Substitutions in a nanobody modelled against the toxin RelE

The target was the addiction module toxin RelE, or possibly one domain of it: MSEPPDPDFYTIEVEPEVRTWLATLSLPDYRAAERFADRLAIDGPAMPFPLASHLGDGLRELRIGPMRVTYWFAPQRRAVLLTVFRKTRMRERDEVLRAQRARKLCEAEHTPADEHALYSRDEEA

The starting binder was a nanobody of 113 residues: DVQLQASGGGSVQAGGSLRLSCVASQNITKFRAIGWYRQVPGSQRERVALIYNDLPSIAGSVEGRFTISRDNAKNSIYLQMNNLKPEDSAVYYCRAANRTAYWGQGTQVTVSS

Folding the sequences together gives this model.
């Protein structure tokens, strides 16, 4: 059972799609994703453009090089990473719709997603 | 049980500088977040500067004037405070946290005009 979250920061949780994507990354790309997740944990809703942006209806995205990671803020100071895609002009509308569906499923389940892998490396004090 | 010992506070005239130090009883590289908070009487503690998973973050009110650093070999974190202003007067606390936060005892900084 995990400890209660530190009230000074957001807990970063990942849906399976994002977890799978993180597992495919080279070490440098993983470290880049980790820095974005860390900034999100620190700043929460205040994370600024161009690092993050709004997609409407509570959906947001992290802008990691050519990749976009969609997320939303769940109760109890959690940020849940939902989907990931490579930015292209042809796919963005479809990806926003897909992410909105993922957000609605996440919200309806009421079950926290797993913490992202970035915090599992920190399990030892 | 982590113990944090803060030092380096004192009185200084506006425009002056101080350097705060905080020594931890354990290896500081094991903490997800390490940094400095400050509190004036009657207010909540506010985040001043921290290093979160090796990412430094500085509060906007002190950006450009304060710098956070660490020396892993000495289990120490530092806050360099330049161009101090009277509104910087507060008790400064170091903090180290994973899932549980540990706090130092605080060190008083007083900036006179």
């Amino acid at each position: 059972m995990s400890e209660p979250p530190d009230p000074d920061f957001y807990t970063i949780e990942v849906e399976p799609e994002v977890r799978t994507w993180l597992a495919t990354l080279s070490l440098p790309d993983y470290r880049a994703a980790e820095r974005f997740a860390d900034r999100l944990a620190i700043d929460g809703p205040a994370m600024p453009f161009p690092l993050a942006s709004h997609l409407g209806d509570g959906l947001r995205e992290l802008r990691i090089g050519p990749m976009r990671v969609t997320y939303w803020f769940a109760p109890q100071r959690r940020a849940v990473l939902l989907t990931v895609f490579r930015k292209t002009r042809m796919r963005e509308r479809d990806e926003v719709l897909r992410a909105q569906r993922a957000r609605k499923l996440c919200e309806a389940e009421h079950t926290p997603a797993d913490e992202h892998a970035l915090y599992s490396r920190d399990e030892e004090a | 049980d982590v113990q944090l010992q803060a030092s380096g506070g004192g009185s200084v005239q506006a425009g002056g500088s101080l350097r705060l130090s905080c020594v931890a009883s354990q290896n500081i590289t094991k903490f997800r977040a390490i940094g400095w908070y400050r509190q004036v009487p009657g207010s909540q503690r506010e985040r001043v500067a921290l290093i979160y998973n090796d990412l430094p973050s500085i509060a906007g009110s002190v950006e450009g004037r304060f710098t956070i650093s660490r020396d892993n070999a000495k289990n120490s974190i530092y806050l360099q405070m330049n161009n101090l202003k009277p509104e910087d007067s507060a008790v400064y606390y170091c903090r180290a946290a994973n899932r549980t936060a540990y706090w130092g005892q605080g060190t008083q900084v007083t900036v006179s005009s």

Residues are numbered sequentially along each chain, with no antibody numbering scheme. All structures and outcomes described here were computed, and none was measured in an experiment.

The site had two main parts. One was an acidic loop near the target's N-terminus, carrying Glu3, Asp6, Asp8 and the aromatic Phe9. The other was a helical surface presenting Asp38, Arg39, Ala41 and Ile42. On the loop, the starting nanobody formed salt bridges from Arg95 to Asp6 and from Arg47 to Asp8, and hydrogen bonds from Tyr37 to Asp8 and from Thr100 to Glu3. Its Ala33, Leu50 and Tyr52 gathered around Phe9. Its CDR2 covered the helix with Tyr52, Asn53, Leu55 and Ser57. This design was the first baseline, the best so far, from which each candidate was made and against which it was judged.

The first candidate combined L55H and S57G in CDR2, and the modelled interaction got weaker. The binder's Leu55 had lain against the target's Asp38 and Arg39, and its Ser57 against Ile42. The candidate could not be placed reliably, so its contacts were unknown. Histidine is more polar than leucine and glycine has no side chain, so either could have loosened the fit to the helix.

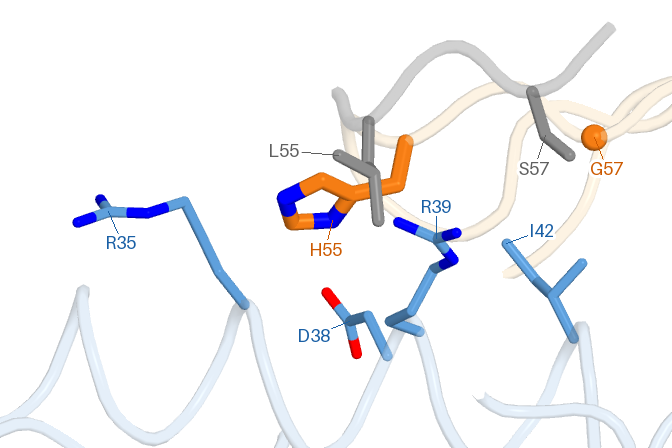
L55H and S57G near the target's Arg35, Asp38, Arg39 and Ile42, with old side chains in gray, new ones in orange and target residues in blue. Throughout, dashed lines are the polar contacts of just the one model drawn; the text follows the consensus of the predictions, so the two can differ.

With L55I alone, predicted affinity fell. The leucine's packing on the target's Asp38 and Arg39 gave way to an uncertain docking. Isoleucine is similarly hydrophobic but branches closer to the backbone, which suggested that shape mattered in this version of CDR2.

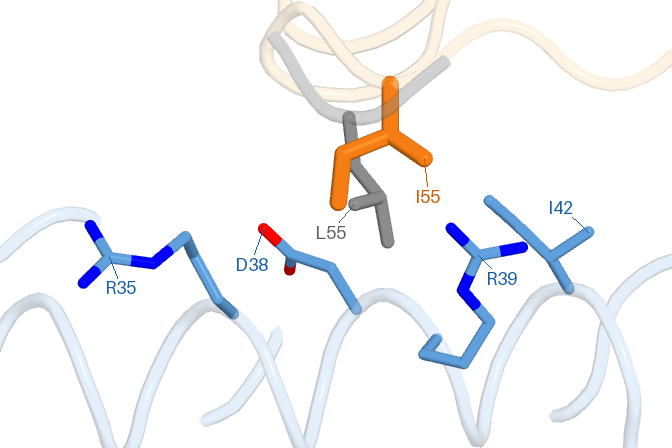
L55I with the target's Arg35, Asp38, Arg39 and Ile42.

Pairing S57T with A97S left predicted affinity essentially unchanged. In CDR3, the binder's Ala97 had only grazed the target's Asp6, whereas serine gave that carboxylate a hydrogen bond. In CDR2, Thr57 made less contact with the target's Ile42 than serine had. The binder's Leu50 also reached Ile42, and its Arg95 settled against Asp8. Gains and losses may have cancelled, and the baseline stayed.

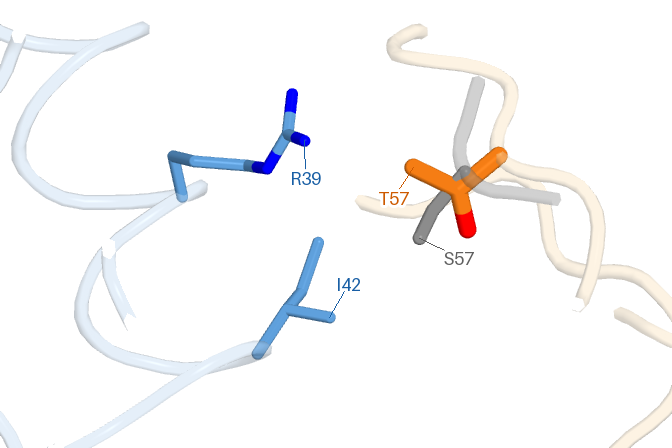
S57T beside the target's Arg39 and Ile42.

Next came L55Y, whose predicted effect was negative. No dependable pose emerged to show what had become of the leucine's contacts with the target's Asp38 and Arg39. A large, flat ring may have been a poor match for that part of the helix.

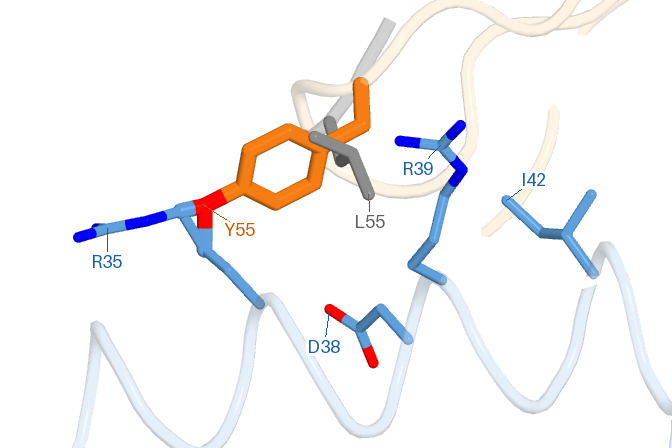
L55Y and the target's Arg35, Asp38, Arg39 and Ile42.

P56I, also in CDR2, made the modelled interaction stronger and became the baseline. Proline and isoleucine alike only brushed the target's Arg39, so direct contact did not explain the gain. The difference appeared in the neighbours, where the binder's Leu50 and Leu55 both now packed on the target's Ile42. Removing proline's backbone constraint plausibly let CDR2 settle more closely around that hydrophobic side chain.

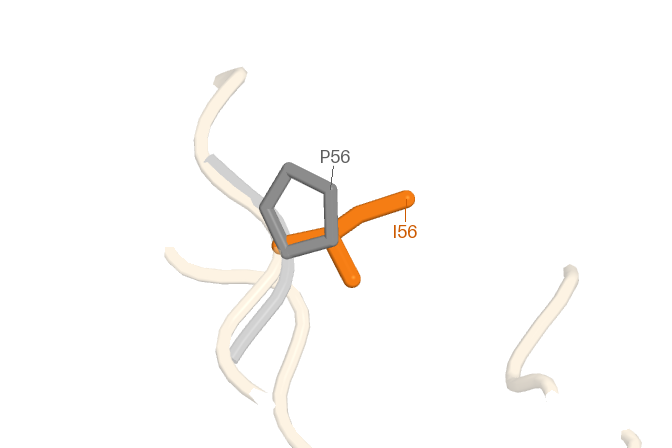
P56I, with no target residue close enough to be drawn.

On this baseline, N53I was expected to hurt. The binder's Asn53 had hydrogen-bonded to the target's Asp38, which isoleucine's side chain cannot do, and the new residue rested on the target's Arg121 instead. A hydrogen bond appeared between the binder's Ser57 and the target's Asp43, but apparently did not make up the loss.

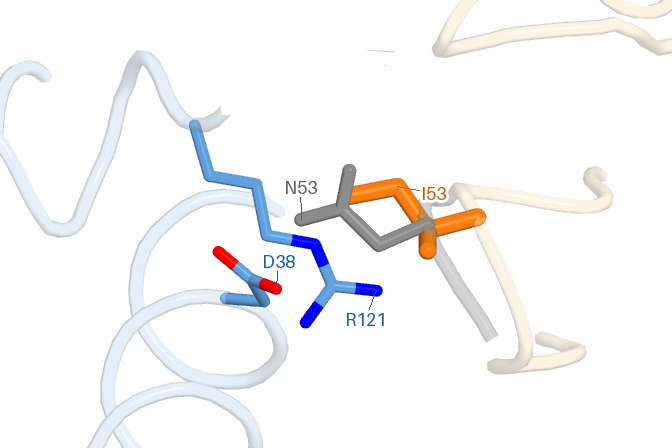
N53I with the target's Asp38 and Arg121.

When L50M and L55P were introduced together, predicted affinity fell sharply. The binder's Leu50 had bridged the target's Phe9 and Ile42, while Leu55 had covered Asp38, Arg39 and Ile42. The candidate had no trustworthy pose. Proline could have distorted CDR2, and flexible methionine could have packed less snugly, but their effects were not separable.

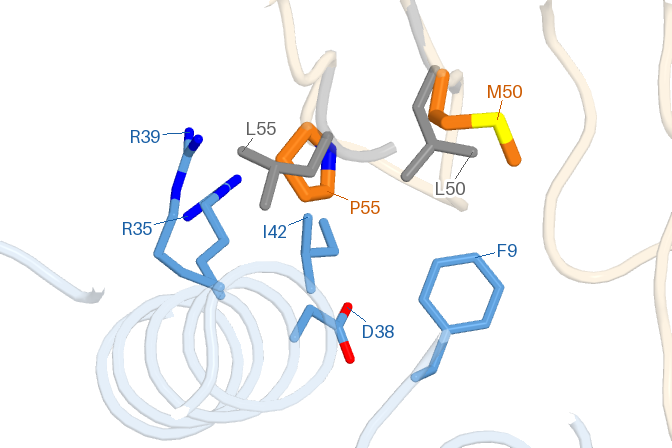
L55P and L50M, laid onto the earlier design's pose, with the target's Phe9, Arg35, Asp38, Arg39 and Ile42.

The combination of R32F and L50F weakened the modelled interaction. Arg32, in the binder's CDR1, had lacked a consistent partner, and phenylalanine there lay against the target's Asp6, a charged group that gains little from a nonpolar ring. The binder's Phe50 kept contact with the target's Phe9 but lost Ile42, while its Arg47 came to rest on Phe9. Either the lost Ile42 contact or the removal of a positive charge near the acidic loop might have been responsible.

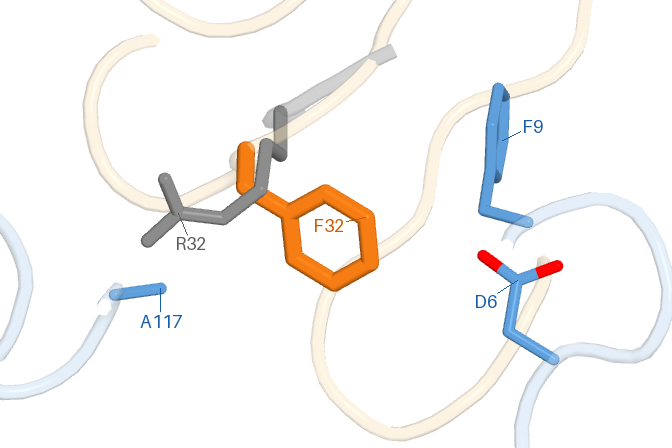
R32F with the target's Asp6, Phe9 and Ala117.

For R32W with T100E, the predicted effect was negative. The binder's Trp32 found the target's Pro5, and position 100 in CDR3 exchanged a marginal contact with Glu3 for an equally marginal one with Pro7. The nanobody shifted, losing Ala33 against the target's Phe9, Tyr37 against Asp8, and the hydrogen bond from Asn53 to Asp38. Both substitutions made the binder more negative opposite an acidic loop, which could have contributed, as could the tryptophan's bulk.

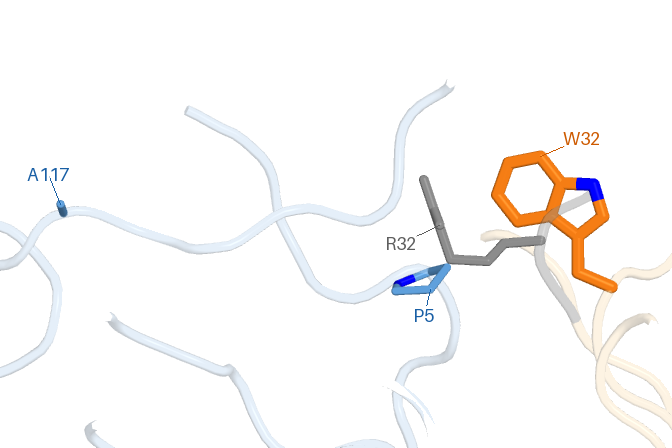
R32W beside the target's Pro5 and Ala117.

L55I was then combined with A97S, and predicted affinity rose, making this candidate the baseline. The binder's Ile55 kept the leucine's contacts with the target's Asp38, Arg39 and Ile42 and extended to Arg35. Ser97 again turned a glancing contact with the target's Asp6 into a hydrogen bond. L55I alone had been expected to hurt in the starting design, so the intervening P56I may have changed what position 55 could accommodate. Alternatively, the serine may have supplied most of the gain.

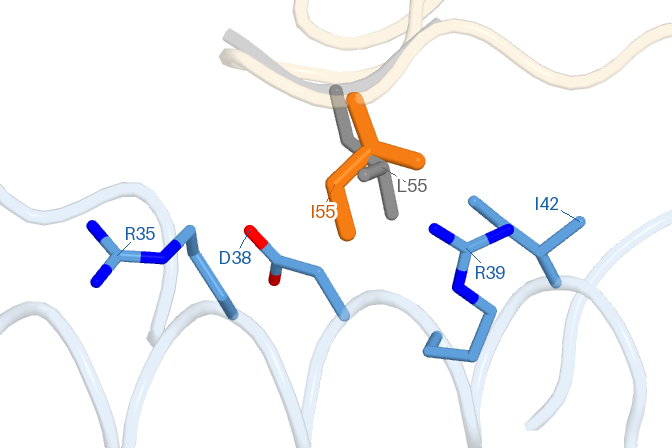
L55I among the target's Arg35, Asp38, Arg39 and Ile42.

Y52W, a single substitution in CDR2, made the modelled interaction much weaker. The binder's Tyr52 had sat between the two parts of the site, touching the target's Phe9 on the loop and Asp38, Ala41 and Ile42 on the helix. With tryptophan, no convincing arrangement was found. Its wider ring was probably hard to fit into so enclosed a position.

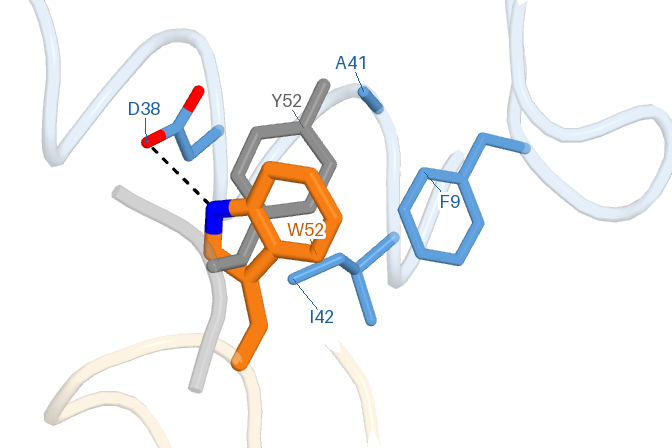
Y52W with the target's Phe9, Asp38, Ala41 and Ile42.

Predicted affinity fell with N53M. The asparagine had both packed on and hydrogen-bonded to the target's Asp38, while methionine made no lasting contact. The nanobody moved, gaining contacts from Arg47, Tyr52 and Ser57 to the target's Ile42, Pro5 and Asp43, respectively. It lost Ala33 against the target's Phe9 and a backbone hydrogen bond from Arg99 to Asp6. Together with N53I, this suggested that Asp38 needed a polar partner here.

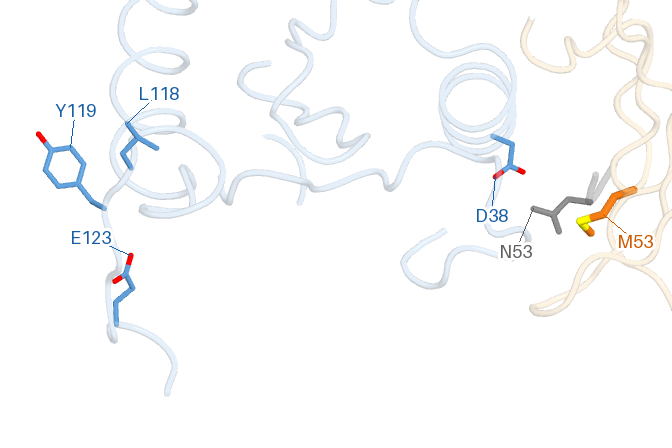
N53M with the target's Asp38, Leu118, Tyr119 and Glu123.

R32Q together with the reversion I55L made no appreciable difference to the modelled interaction. The binder's Arg32 had by now been resting on the target's Tyr119, and glutamine did not keep that contact. Leu55 gave up the target's Arg35 but retained Asp38, Arg39 and Ile42, and the binder's Ser57 moved onto Ile42. In this setting leucine and isoleucine seemed roughly interchangeable, although the accompanying substitution could have masked a difference. The baseline kept Arg32 and Ile55.

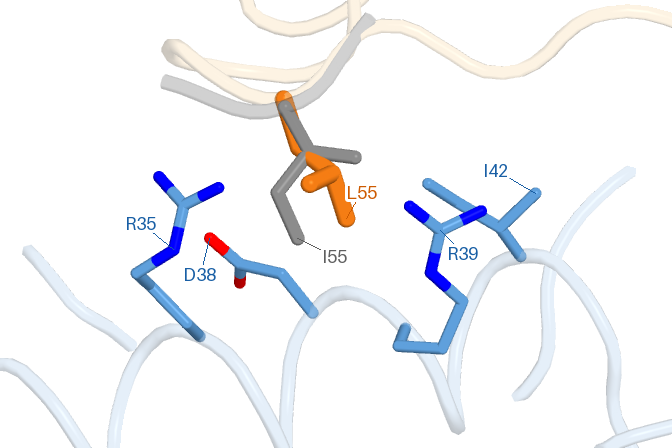
I55L near the target's Arg35, Asp38, Arg39 and Ile42.

With S57V and R95K, the predicted effect was positive, and both were carried into the baseline. The binder's Ser57 had scarcely reached the target's Ile42, whereas valine packed against it, one aliphatic side chain on another. In CDR3, Arg95 had formed a salt bridge with the target's Asp6, and lysine engaged Asp8 as well. The binder's Ser97 and Ala101 also closed onto Asp6 and its Thr100 onto Glu3, although Ile55 lost Arg35. Each substitution suited its surroundings chemically, but neither was tested alone.

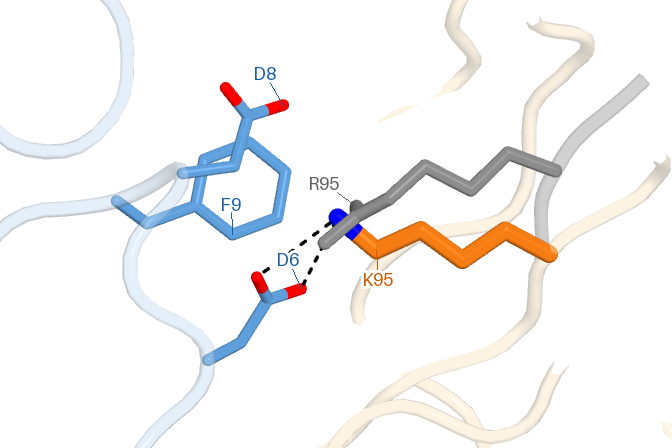
R95K with the target's Asp6, Asp8 and Phe9.

A candidate carrying I55E and A101H was expected to hurt badly. The binder's Ile55 had covered the target's Asp38, Arg39 and Ile42, and Ala101 in CDR3 had fitted against Asp6. The new complex was too uncertain to inspect. Despite the nearby arginine, glutamate may have been repelled by Asp38 and poorly matched to Ile42, while histidine may have crowded the loop.

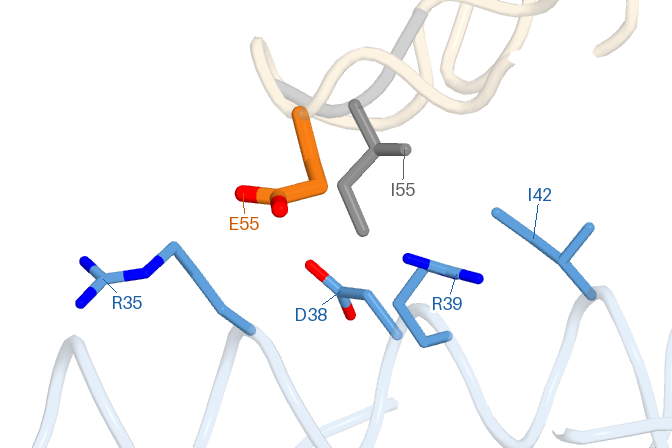
I55E beside the target's Arg35, Asp38, Arg39 and Ile42.

Y52V with S97R brought a steep fall in predicted affinity. The binder's Tyr52 had spanned the target's Phe9, Asp38 and Ile42, and Ser97 had been hydrogen-bonded and packed against Asp6. Again no reliable pose resulted. Valine was probably too short to cover the tyrosine's surface, and arginine, though complementary in charge, may have been too long for the serine's place. Either could have caused the decline.

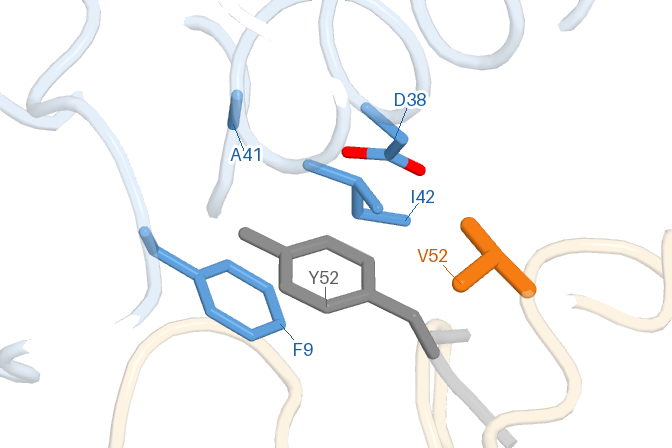
Y52V with the target's Phe9, Asp38, Ala41 and Ile42.

The best design overall carried L55I, P56I, S57V, R95K and A97S: DVQLQASGGGSVQAGGSLRLSCVASQNITKFRAIGWYRQVPGSQRERVALIYNDIIVIAGSVEGRFTISRDNAKNSIYLQMNNLKPEDSAVYYCKASNRTAYWGQGTQVTVSS

Its predicted affinity was far higher than the starting design's, although the modelled interface was only moderately certain. Around the main site, it also showed salt bridges from the binder's Asp54 to the target's Arg35 and from its Arg32 and Arg99 to Glu115, and a hydrogen bond from its Asn98 to Asp122.

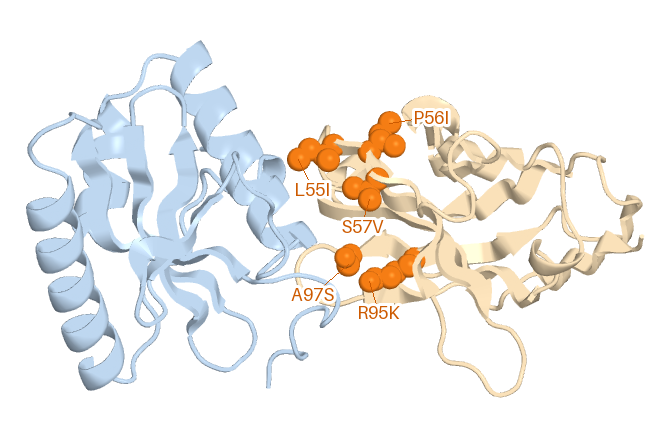
The whole final complex, with the target in pale blue, the binder in pale orange and the side chains that differ from the start as orange spheres.

For this target, the predictions favored positive charge and hydrogen-bond donors against the acidic loop. Lysine at binder position 95 reached both Asp6 and Asp8, a small serine at 97 bonded to Asp6, and the unchanged Tyr37 and Arg47 held Asp8. Around the target's Phe9 and Ile42, they favored closely fitting, largely hydrophobic side chains: leucine at 50, tyrosine at 52, isoleucine or leucine at 55 and valine at 57. They preferred isoleucine to proline at 56, apparently for its effect on CDR2, and asparagine at 53 to pair with the target's Asp38.

The clearest things to avoid, on these predictions, were tryptophan at binder position 52, hydrophobic residues at 53 and tyrosine at 55. Candidates with histidine, proline or glutamate at 55, valine at 52, methionine or phenylalanine at 50, aromatics at 32, glutamate at 100 or larger residues at 97 and 101 were also predicted to bind more weakly, but each of those substitutions was seen only alongside another.